Antibody Fv mutants against a DUF4224 domain-containing protein

Target, a DUF4224 domain-containing protein: MKHFYNSKDVKELLGLGSLRTAQLRIQSLNEELKSKGYWIERGKIPITFFHEKYPYIEKKGAKEDDKTA

Starting Fv, numbered sequentially along each chain: VH: EVQLLESGGGLVQPGGSLRLSCAASGFTVSDYIMSWVRQAPGKGLEWVSSINPDEGRTYYADSVKGRFTISRDNSKNTLYLQMNSLRAEDTAVYYCARGTPISVNQNAALDVWGQGTTVTVSS VL: QAVLTQPASLSASPGASASLTCTLRSGLSVADEYIYWYQQKPGSPPQYLLRYQSESNKQQGSGVPSRFSGSKDASANAGILLISGLQSEDEADYYCMILLMSALVFGGGTKLTVL

In silico complex, binder last:
């Protein structure tokens, strides 16, 4: 089961013009997690934290939970 | 037919409180992101608050954070905005608006709007 | 420094086209944003017109005529609402909007006069 989005996922989900922009968005979000004392992994972001910050976006890869949309 | 009907607007003194209601028909309010948007007289649109269907997490504009509370009552299919510590700059028409269902691509469109209810904050 | 800047007014003739711009502040790129457009006539609530990210990722609002379309001008860092074949009923205020994470951010609006 997927627990993280990578920069390719984030680029697709946010409709970003470049992979570099997606990487910067992940870096910014991970800086917030790190400031709260969480362990982070460069280049990816926890799915639940991403959707807390972007509530208008359907979770990718949550097939059973997506049947309402 | 999908409709939103706001009520509860009125005249209130600075520092006062008011509760707005938005009755929804033709859809289940808890399935959508629901928003309040206001428009001061002669001015543009300003987003105030949203509540999402997932766990009912709430979001607020900085200008109202700590003073306003968005909520919903699923049994009545109704959205609310509790407004406390009202200020003159809160004077506006308040619109209830429905977002689209959460989708794979971003879709923050407000596709159904009520007629609005007027809030006037003055001495 | 506003997040979105729209000209306050624009005039155009019946049958012509109007291009309404929505310029993003520095630090934001129009290439990265879905641009939402709304029409508001006097005394009425706004109505959703369309959303534009790219030609392959756009959405027309329900019942909105195809003469309304979106585009972007990357060199101006701006979203564009194009209204072709202008009709008198197109006279209205037009707002752009973007989503910044959880916040909906509107432009100041453009009053379109058809004369």
């Amino acid at each position: 089961m997927k627990h993280f989005y990578n920069s390719k996922d984030v680029k697709e989900l946010l409709g970003l013009g470049s992979l570099r922009t997606a990487q910067l968005r992940i870096q910014s979000l991970n800086e917030e997690l790190k400031s709260k004392g969480y362990w982070i992994e460069r280049g990816k972001i926890p799915i639940t934290f991403f959707h807390e910050k972007y509530p208008y976006i359907e979770k990718k890869g949550a097939k059973e939970d997506d049947k309402t949309a | 037919e999908v409709q939103l009907l706001e009520s509860g607007g009125g005249l209130v003194q600075p520092g006062g409180s008011l509760r707005l209601s938005c009755a929804a028909s033709g859809f289940t309010v808890s399935d959508y992101i629901m928003s309040w948007v206001r428009q001061a007289p002669g001015k543009g649109l300003e987003w105030v608050s949203s509540i999402n269907p997932d766990e009912g997490r709430t979001y607020y504009a900085d200008s109202v954070k700590g003073r306003f509370t968005i909520s919903r009552d699923n049994s009545k299919n109704t959205l609310y905005l509790q407004m406390n510590s009202l200020r003159a700059e809160d004077t506006a028409v308040y619109y209830c608006a429905r977002g689209t269902p959460i989708s794979v691509n971003q879709n923050a469109a407000l596709d159904v709007w009520g007629q609005g209810t007027t809030v006037t904050v003055s001495s | 420094q506003a997040v979105l800047t729209q000209p306050a007014s624009l005039s155009a003739s019946p049958g012509a086209s109007a291009s309404l711009t929505c310029t993003l502040r520095s630090g934001l790129s129009v290439a990265d944003e879905y641009i939402y457009w709304y029409q508001q006539k006097p005394g009425s609530p706004p109505q959703y017109l369309l959303r534009y990210q790219s030609e392959s990722n756009k959405q027309q609002g329900s019942g909105v005529p195809s003469r309304f379309s979106g585009s972007k001008d990357a060199s101006a860092n701006a979203g564009i609402l194009l209204i072709s074949g202008l009709q008198s009923e197109d006279e209205a205020d037009y707002y752009c909007m973007i989503l910044l994470m959880s916040a909906l951010v509107f432009g100041g609006g453009t009053k379109l006069t058809v004369l």

Every structure and binding effect described here is a computational prediction, not a measurement.

1. Problem: What do heavy-chain I33L and Q106I do to the predicted strength of the starting complex? Solution: They weaken it. Neither design has a reliable pose, so contacts cannot explain the loss. The start remains the parent, the best design so far, from which the next mutant is made.

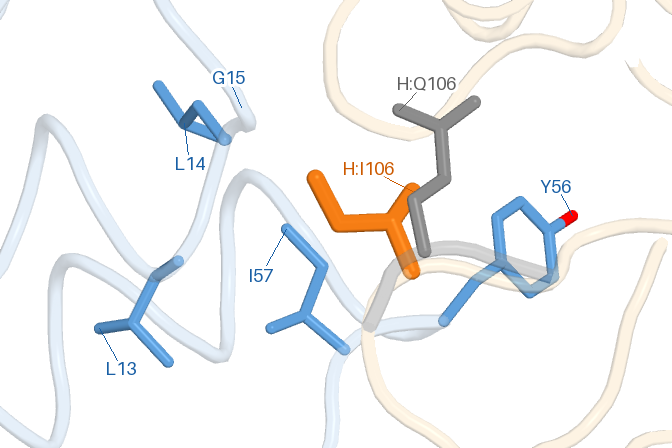
Heavy-chain Q106I, old side chain gray and new orange, with target Leu13, Leu14, Gly15, Tyr56 and Ile57 in blue. Dashes in these pictures mark polar contacts in a single prediction; the text counts only contacts that most of the models share.

2. Problem: Do heavy-chain I102L and light-chain N57R improve predicted binding? Solution: Yes, and this mutant becomes the parent. A credible pose appears, with heavy-chain Leu102 in CDR-H3 against target Tyr56 and Glu58, and light-chain Arg57 in CDR-L2 grazing target Lys11, Gly15 and Leu16. Leucine's shape or arginine's reach may help, but their effects cannot be separated.

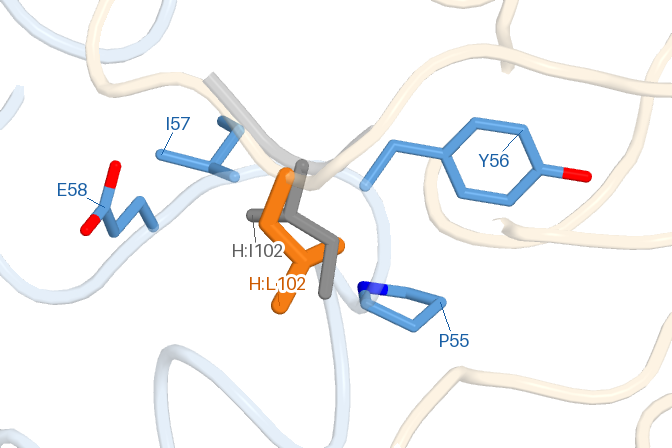
Heavy-chain I102L with target Pro55, Tyr56, Ile57 and Glu58.

3. Problem: True or false: the mutant with heavy-chain V104P and light-chain M101D is predicted to bind less tightly than the parent. Solution: True. In the parent, heavy-chain Val104 rests on target Glu58, and light-chain Met101 in CDR-L3 on target Lys53 and Tyr54. The mutant's placement is uncertain. Proline may distort CDR-H3, while aspartate probably cannot replace methionine's long, nonpolar surface.

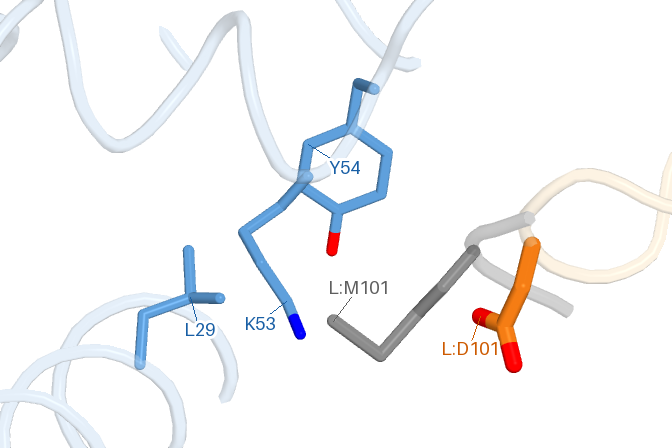
Light-chain M101D with target Leu29, Lys53 and Tyr54.

4. Problem: How do heavy-chain R57H and light-chain Q53S affect the modelled complex? Solution: They weaken it. The parent's heavy-chain Arg57 in CDR-H2 lies against target Glu52, and its light-chain Gln53 in CDR-L2 hydrogen-bonds to the backbone of target Gly15. The mutant lacks a dependable pose. Both replacements may be too short, and histidine largely gives up the charge that suits glutamate.

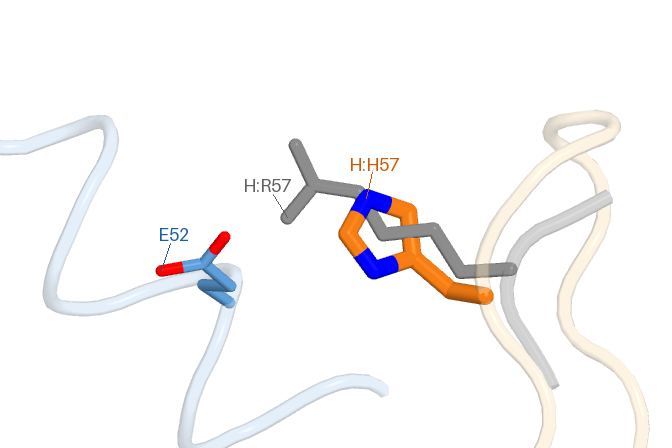
Heavy-chain R57H with target Glu52.

5. Problem: Are heavy-chain I33L and light-chain D32G expected to improve binding? Solution: No, predicted binding is far worse. In the parent, heavy-chain Ile33 in CDR-H1 meets target Tyr56, while light-chain Asp32 in CDR-L1 contacts target Leu16 and Thr21 and hydrogen-bonds to the backbone of target Gly17. The mutant cannot be placed reliably. Glycine has no side chain for those contacts, though I33L, shared with mutant 1, may also contribute.

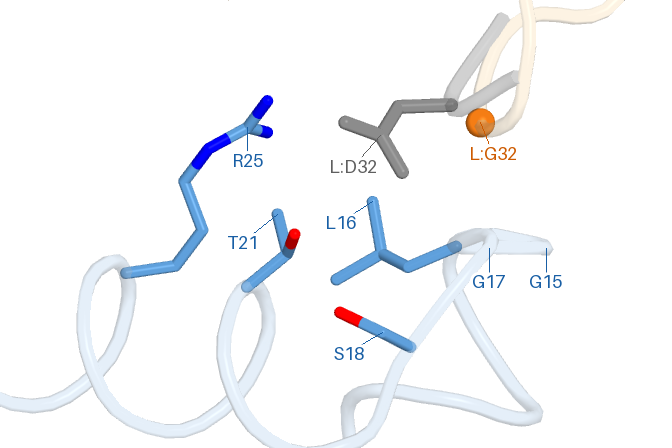
Light-chain D32G, overlaid on the parent's pose, with target Leu16, Gly17 and Thr21.

6. Problem: True or false: heavy-chain S103L loosens predicted binding. Solution: True, by a large margin. The parent's Ser103 in CDR-H3 shares a backbone-to-backbone hydrogen bond with target Glu58, whereas the mutant has no trustworthy pose. This single change suggests that a bulky, nonpolar side chain fits poorly where the backbones approach.

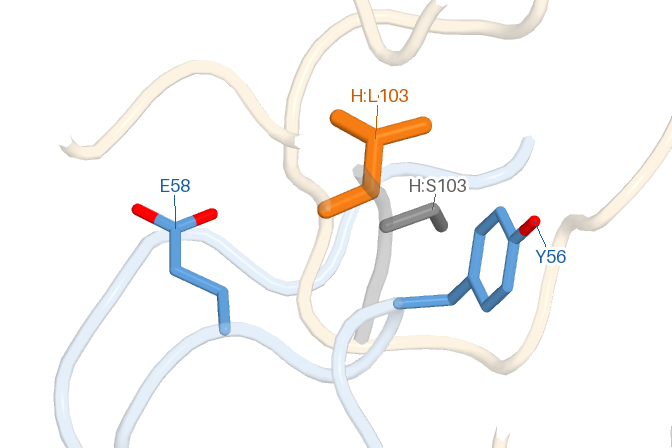
Heavy-chain S103L with target Tyr56 and Glu58.

7. Problem: What do light-chain Y34F and L99W do to computed affinity? Solution: They lower it sharply. In the parent, light-chain Tyr34 in CDR-L1 only brushes target Leu14 and Gly15, while light-chain Leu99 in CDR-L3 sits against target Tyr56. The new pose is unresolved. Tryptophan may crowd the target's ring, although the hydroxyl removed by Y34F could matter too.

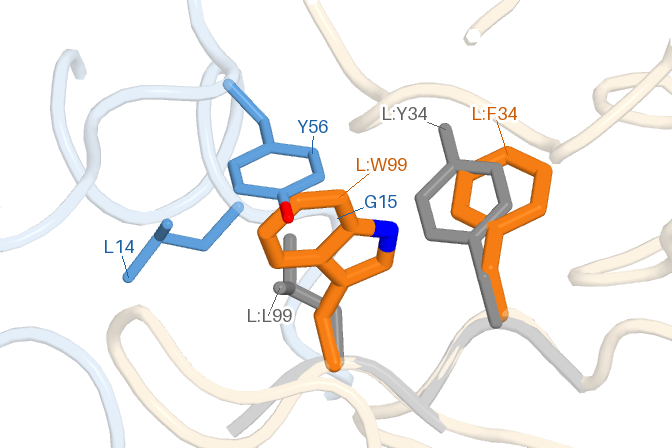
Light-chain L99W and Y34F, overlaid on the parent's pose, with target Leu14, Gly15 and Tyr56.

8. Problem: Do light-chain D32Y and Y34I raise predicted affinity? Solution: No, it falls. No reliable pose remains. Tyrosine may be too large to reproduce light-chain Asp32's hydrogen bond to target Gly17, but the change at the lightly engaged light-chain Tyr34 could share responsibility.

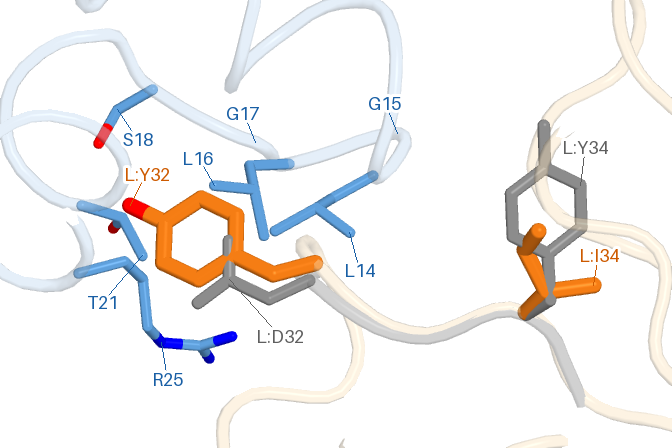
Light-chain D32Y and Y34I, overlaid on the parent's pose, with target Leu14 through Ser18 and Thr21.

9. Problem: True or false: heavy-chain L102F with light-chain D32L and Y34M gives weaker predicted binding than the parent. Solution: True, far weaker. The mutant's contacts are uncertain. Phenylalanine may fit poorly against target Tyr56 and Glu58, and leucine's side chain cannot hydrogen-bond to target Gly17. Glycine, tyrosine and leucine at light-chain 32 all accompany losses, though never as lone changes.

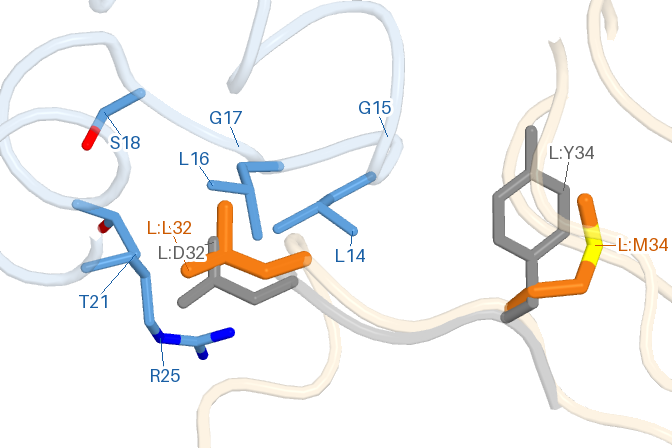
Light-chain D32L and Y34M, overlaid on the parent's pose, with target Leu14 through Ser18 and Thr21.

10. Problem: What does heavy-chain N107G do to the predicted strength of the complex? Solution: It strengthens it greatly, giving a new parent. This CDR-H3 position only skims target Tyr56 before and after, and target Glu58 loses its packing with heavy-chain Leu102 and its backbone bond with heavy-chain Ser103. The contacts do not explain the gain; glycine may relieve strain in the loop.

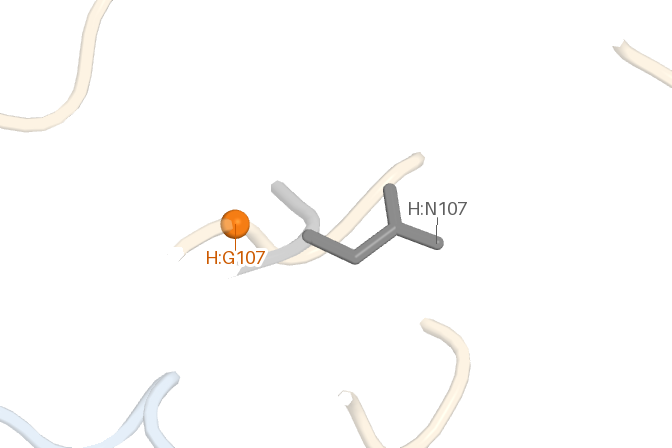
Heavy-chain N107G, with no target residue near enough to draw.

11. Problem: Do heavy-chain L102V and Q106M with light-chain S102V improve modelled binding? Solution: No, it is far worse. Heavy-chain 102 trades packing against target Tyr56 for packing against Ile57 and backbone bonds with Tyr56 and Glu58. Heavy-chain Met106 loses glutamine's contact with target Ile57. Light-chain Val102 in CDR-L3 keeps serine's contacts with target Pro55 and Tyr56, but its backbone bond with target Lys53 gives way to packing. These losses plausibly outweigh the new bonds.

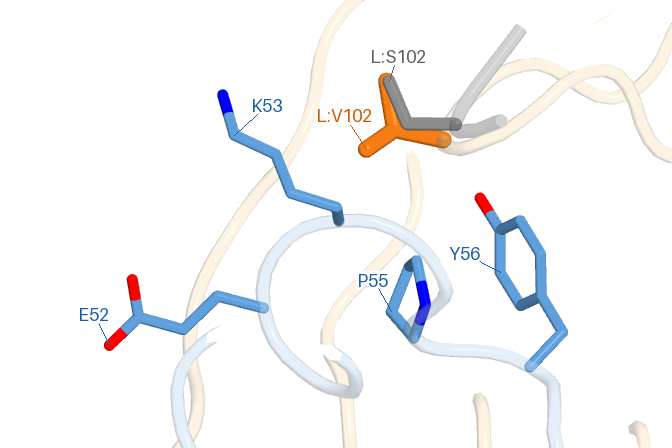
Light-chain S102V with target Glu52, Lys53, Pro55 and Tyr56.

12. Problem: True or false: heavy-chain V104G and N105G reduce predicted affinity. Solution: False; it is roughly equal, and the parent stays. Heavy-chain 104 loses its contact with target Glu12, while heavy-chain 105 has no lasting contact either way. Heavy-chain Asn52 gains a hydrogen bond to the backbone of target Pro55, which may compensate.

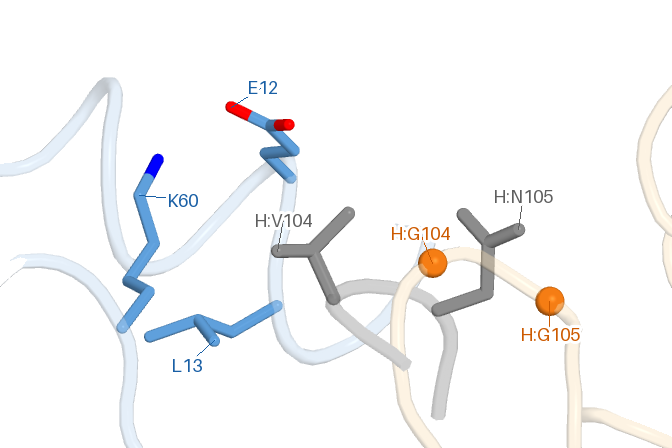
Heavy-chain V104G and N105G with target Glu12, Leu13 and Lys60.

13. Problem: How do heavy-chain N52S and light-chain S102V affect computed binding? Solution: They weaken it greatly. Heavy-chain 52 in CDR-H2 loses a faint contact with target Pro55, and light-chain Val102 again lacks the backbone bond with target Lys53. The recurrence suggests that branched valine disturbs this backbone pairing, although neither mutant isolates it.

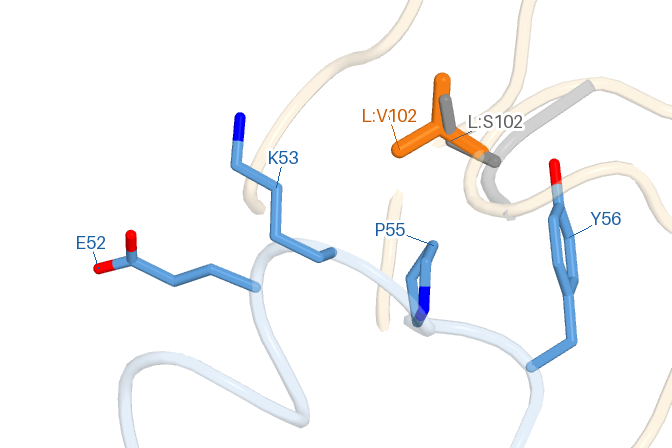
Light-chain S102V beside target Glu52, Lys53, Pro55 and Tyr56.

14. Problem: Are heavy-chain V104I and N105G with light-chain Y34G expected to improve binding? Solution: Yes, predicted binding rises, and all three carry forward. Heavy-chain Ile104 keeps valine's contact with target Glu12, and heavy-chain 105 stays disengaged. Light-chain Gly34 gives up tyrosine's marginal contacts, while light-chain Gln53 and Arg57 now press against target Gly15. Removing the ring may let CDR-L2 settle closer, which the larger replacements tried earlier might not allow.

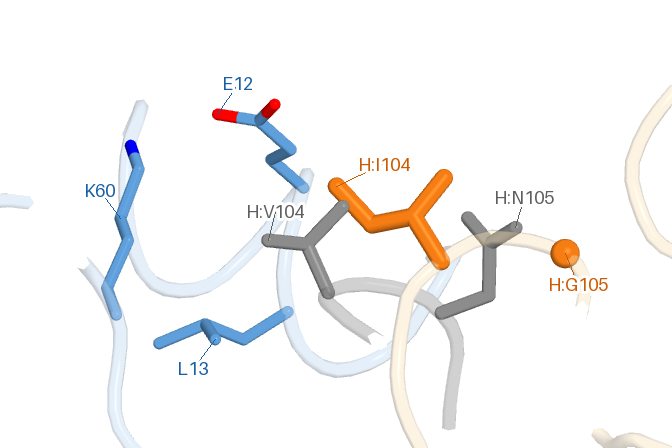
Heavy-chain V104I and N105G with target Glu12, Leu13 and Lys60.

15. Problem: True or false: the mutant with heavy-chain N52T and L102V is predicted to bind less tightly than the parent. Solution: False; modelled binding tightens, and both changes are kept. Heavy-chain Thr52, like asparagine, just grazes target Pro55. Heavy-chain Val102 retains this parent's backbone bonds with target Tyr56 and Glu58 but sheds leucine's packing against target Tyr56 and Ile57. Heavy-chain Ser103 gains a hydrogen bond to target Glu58, perhaps because the smaller valine lets the loop adjust. Neither change is isolated, but the result suggests that mutant 11 suffers from its other changes.

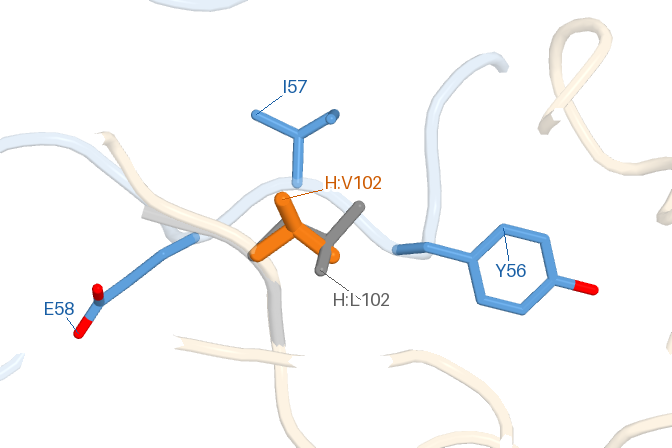
Heavy-chain L102V with target Tyr56, Ile57 and Glu58.

Mutant 15 is the best overall, with a confidently modelled interface and far better predicted binding than the start: VH: EVQLLESGGGLVQPGGSLRLSCAASGFTVSDYIMSWVRQAPGKGLEWVSSITPDEGRTYYADSVKGRFTISRDNSKNTLYLQMNSLRAEDTAVYYCARGTPVSIGQGAALDVWGQGTTVTVSS VL: QAVLTQPASLSASPGASASLTCTLRSGLSVADEGIYWYQQKPGSPPQYLLRYQSESRKQQGSGVPSRFSGSKDASANAGILLISGLQSEDEADYYCMILLMSALVFGGGTKLTVL

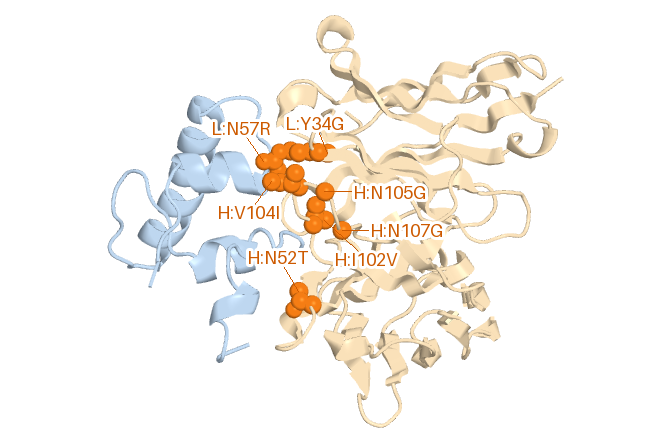
The final complex, target pale blue and binder pale orange, with side chains that differ from the start as orange spheres.

The predictions favor a binder that holds two stretches of the target. Along target Glu52 to Glu58, they favor surrounding Tyr56 with aliphatic side chains (heavy-chain Ile33, light-chain Leu99 and Leu104) and a hydrogen-bonding heavy-chain Ser50. Heavy-chain Arg57 supplies a salt bridge to target Glu52, whose backbone bonds to heavy-chain Tyr59, and nonpolar light-chain Met101 covers target Lys53 and Tyr54. Compact residues suit the close approaches: heavy-chain Pro101, Val102 and Ser103 beside target Glu58, and light-chain Ser102 beside target Pro55.

Along target Glu12 to Gly17, they favor polar side chains that reach the backbone: light-chain Asp32, Gln53 and Arg57. Glycine is preferred at heavy-chain 107, and possibly at light-chain 34.

The clearest thing to avoid is leucine at heavy-chain 103. Combined changes also argue, less directly, against valine at light-chain 102, tryptophan at light-chain 99, aspartate at light-chain 101, proline at heavy-chain 104, and replacing light-chain Asp32 or Gln53 or heavy-chain Ile33 or Arg57.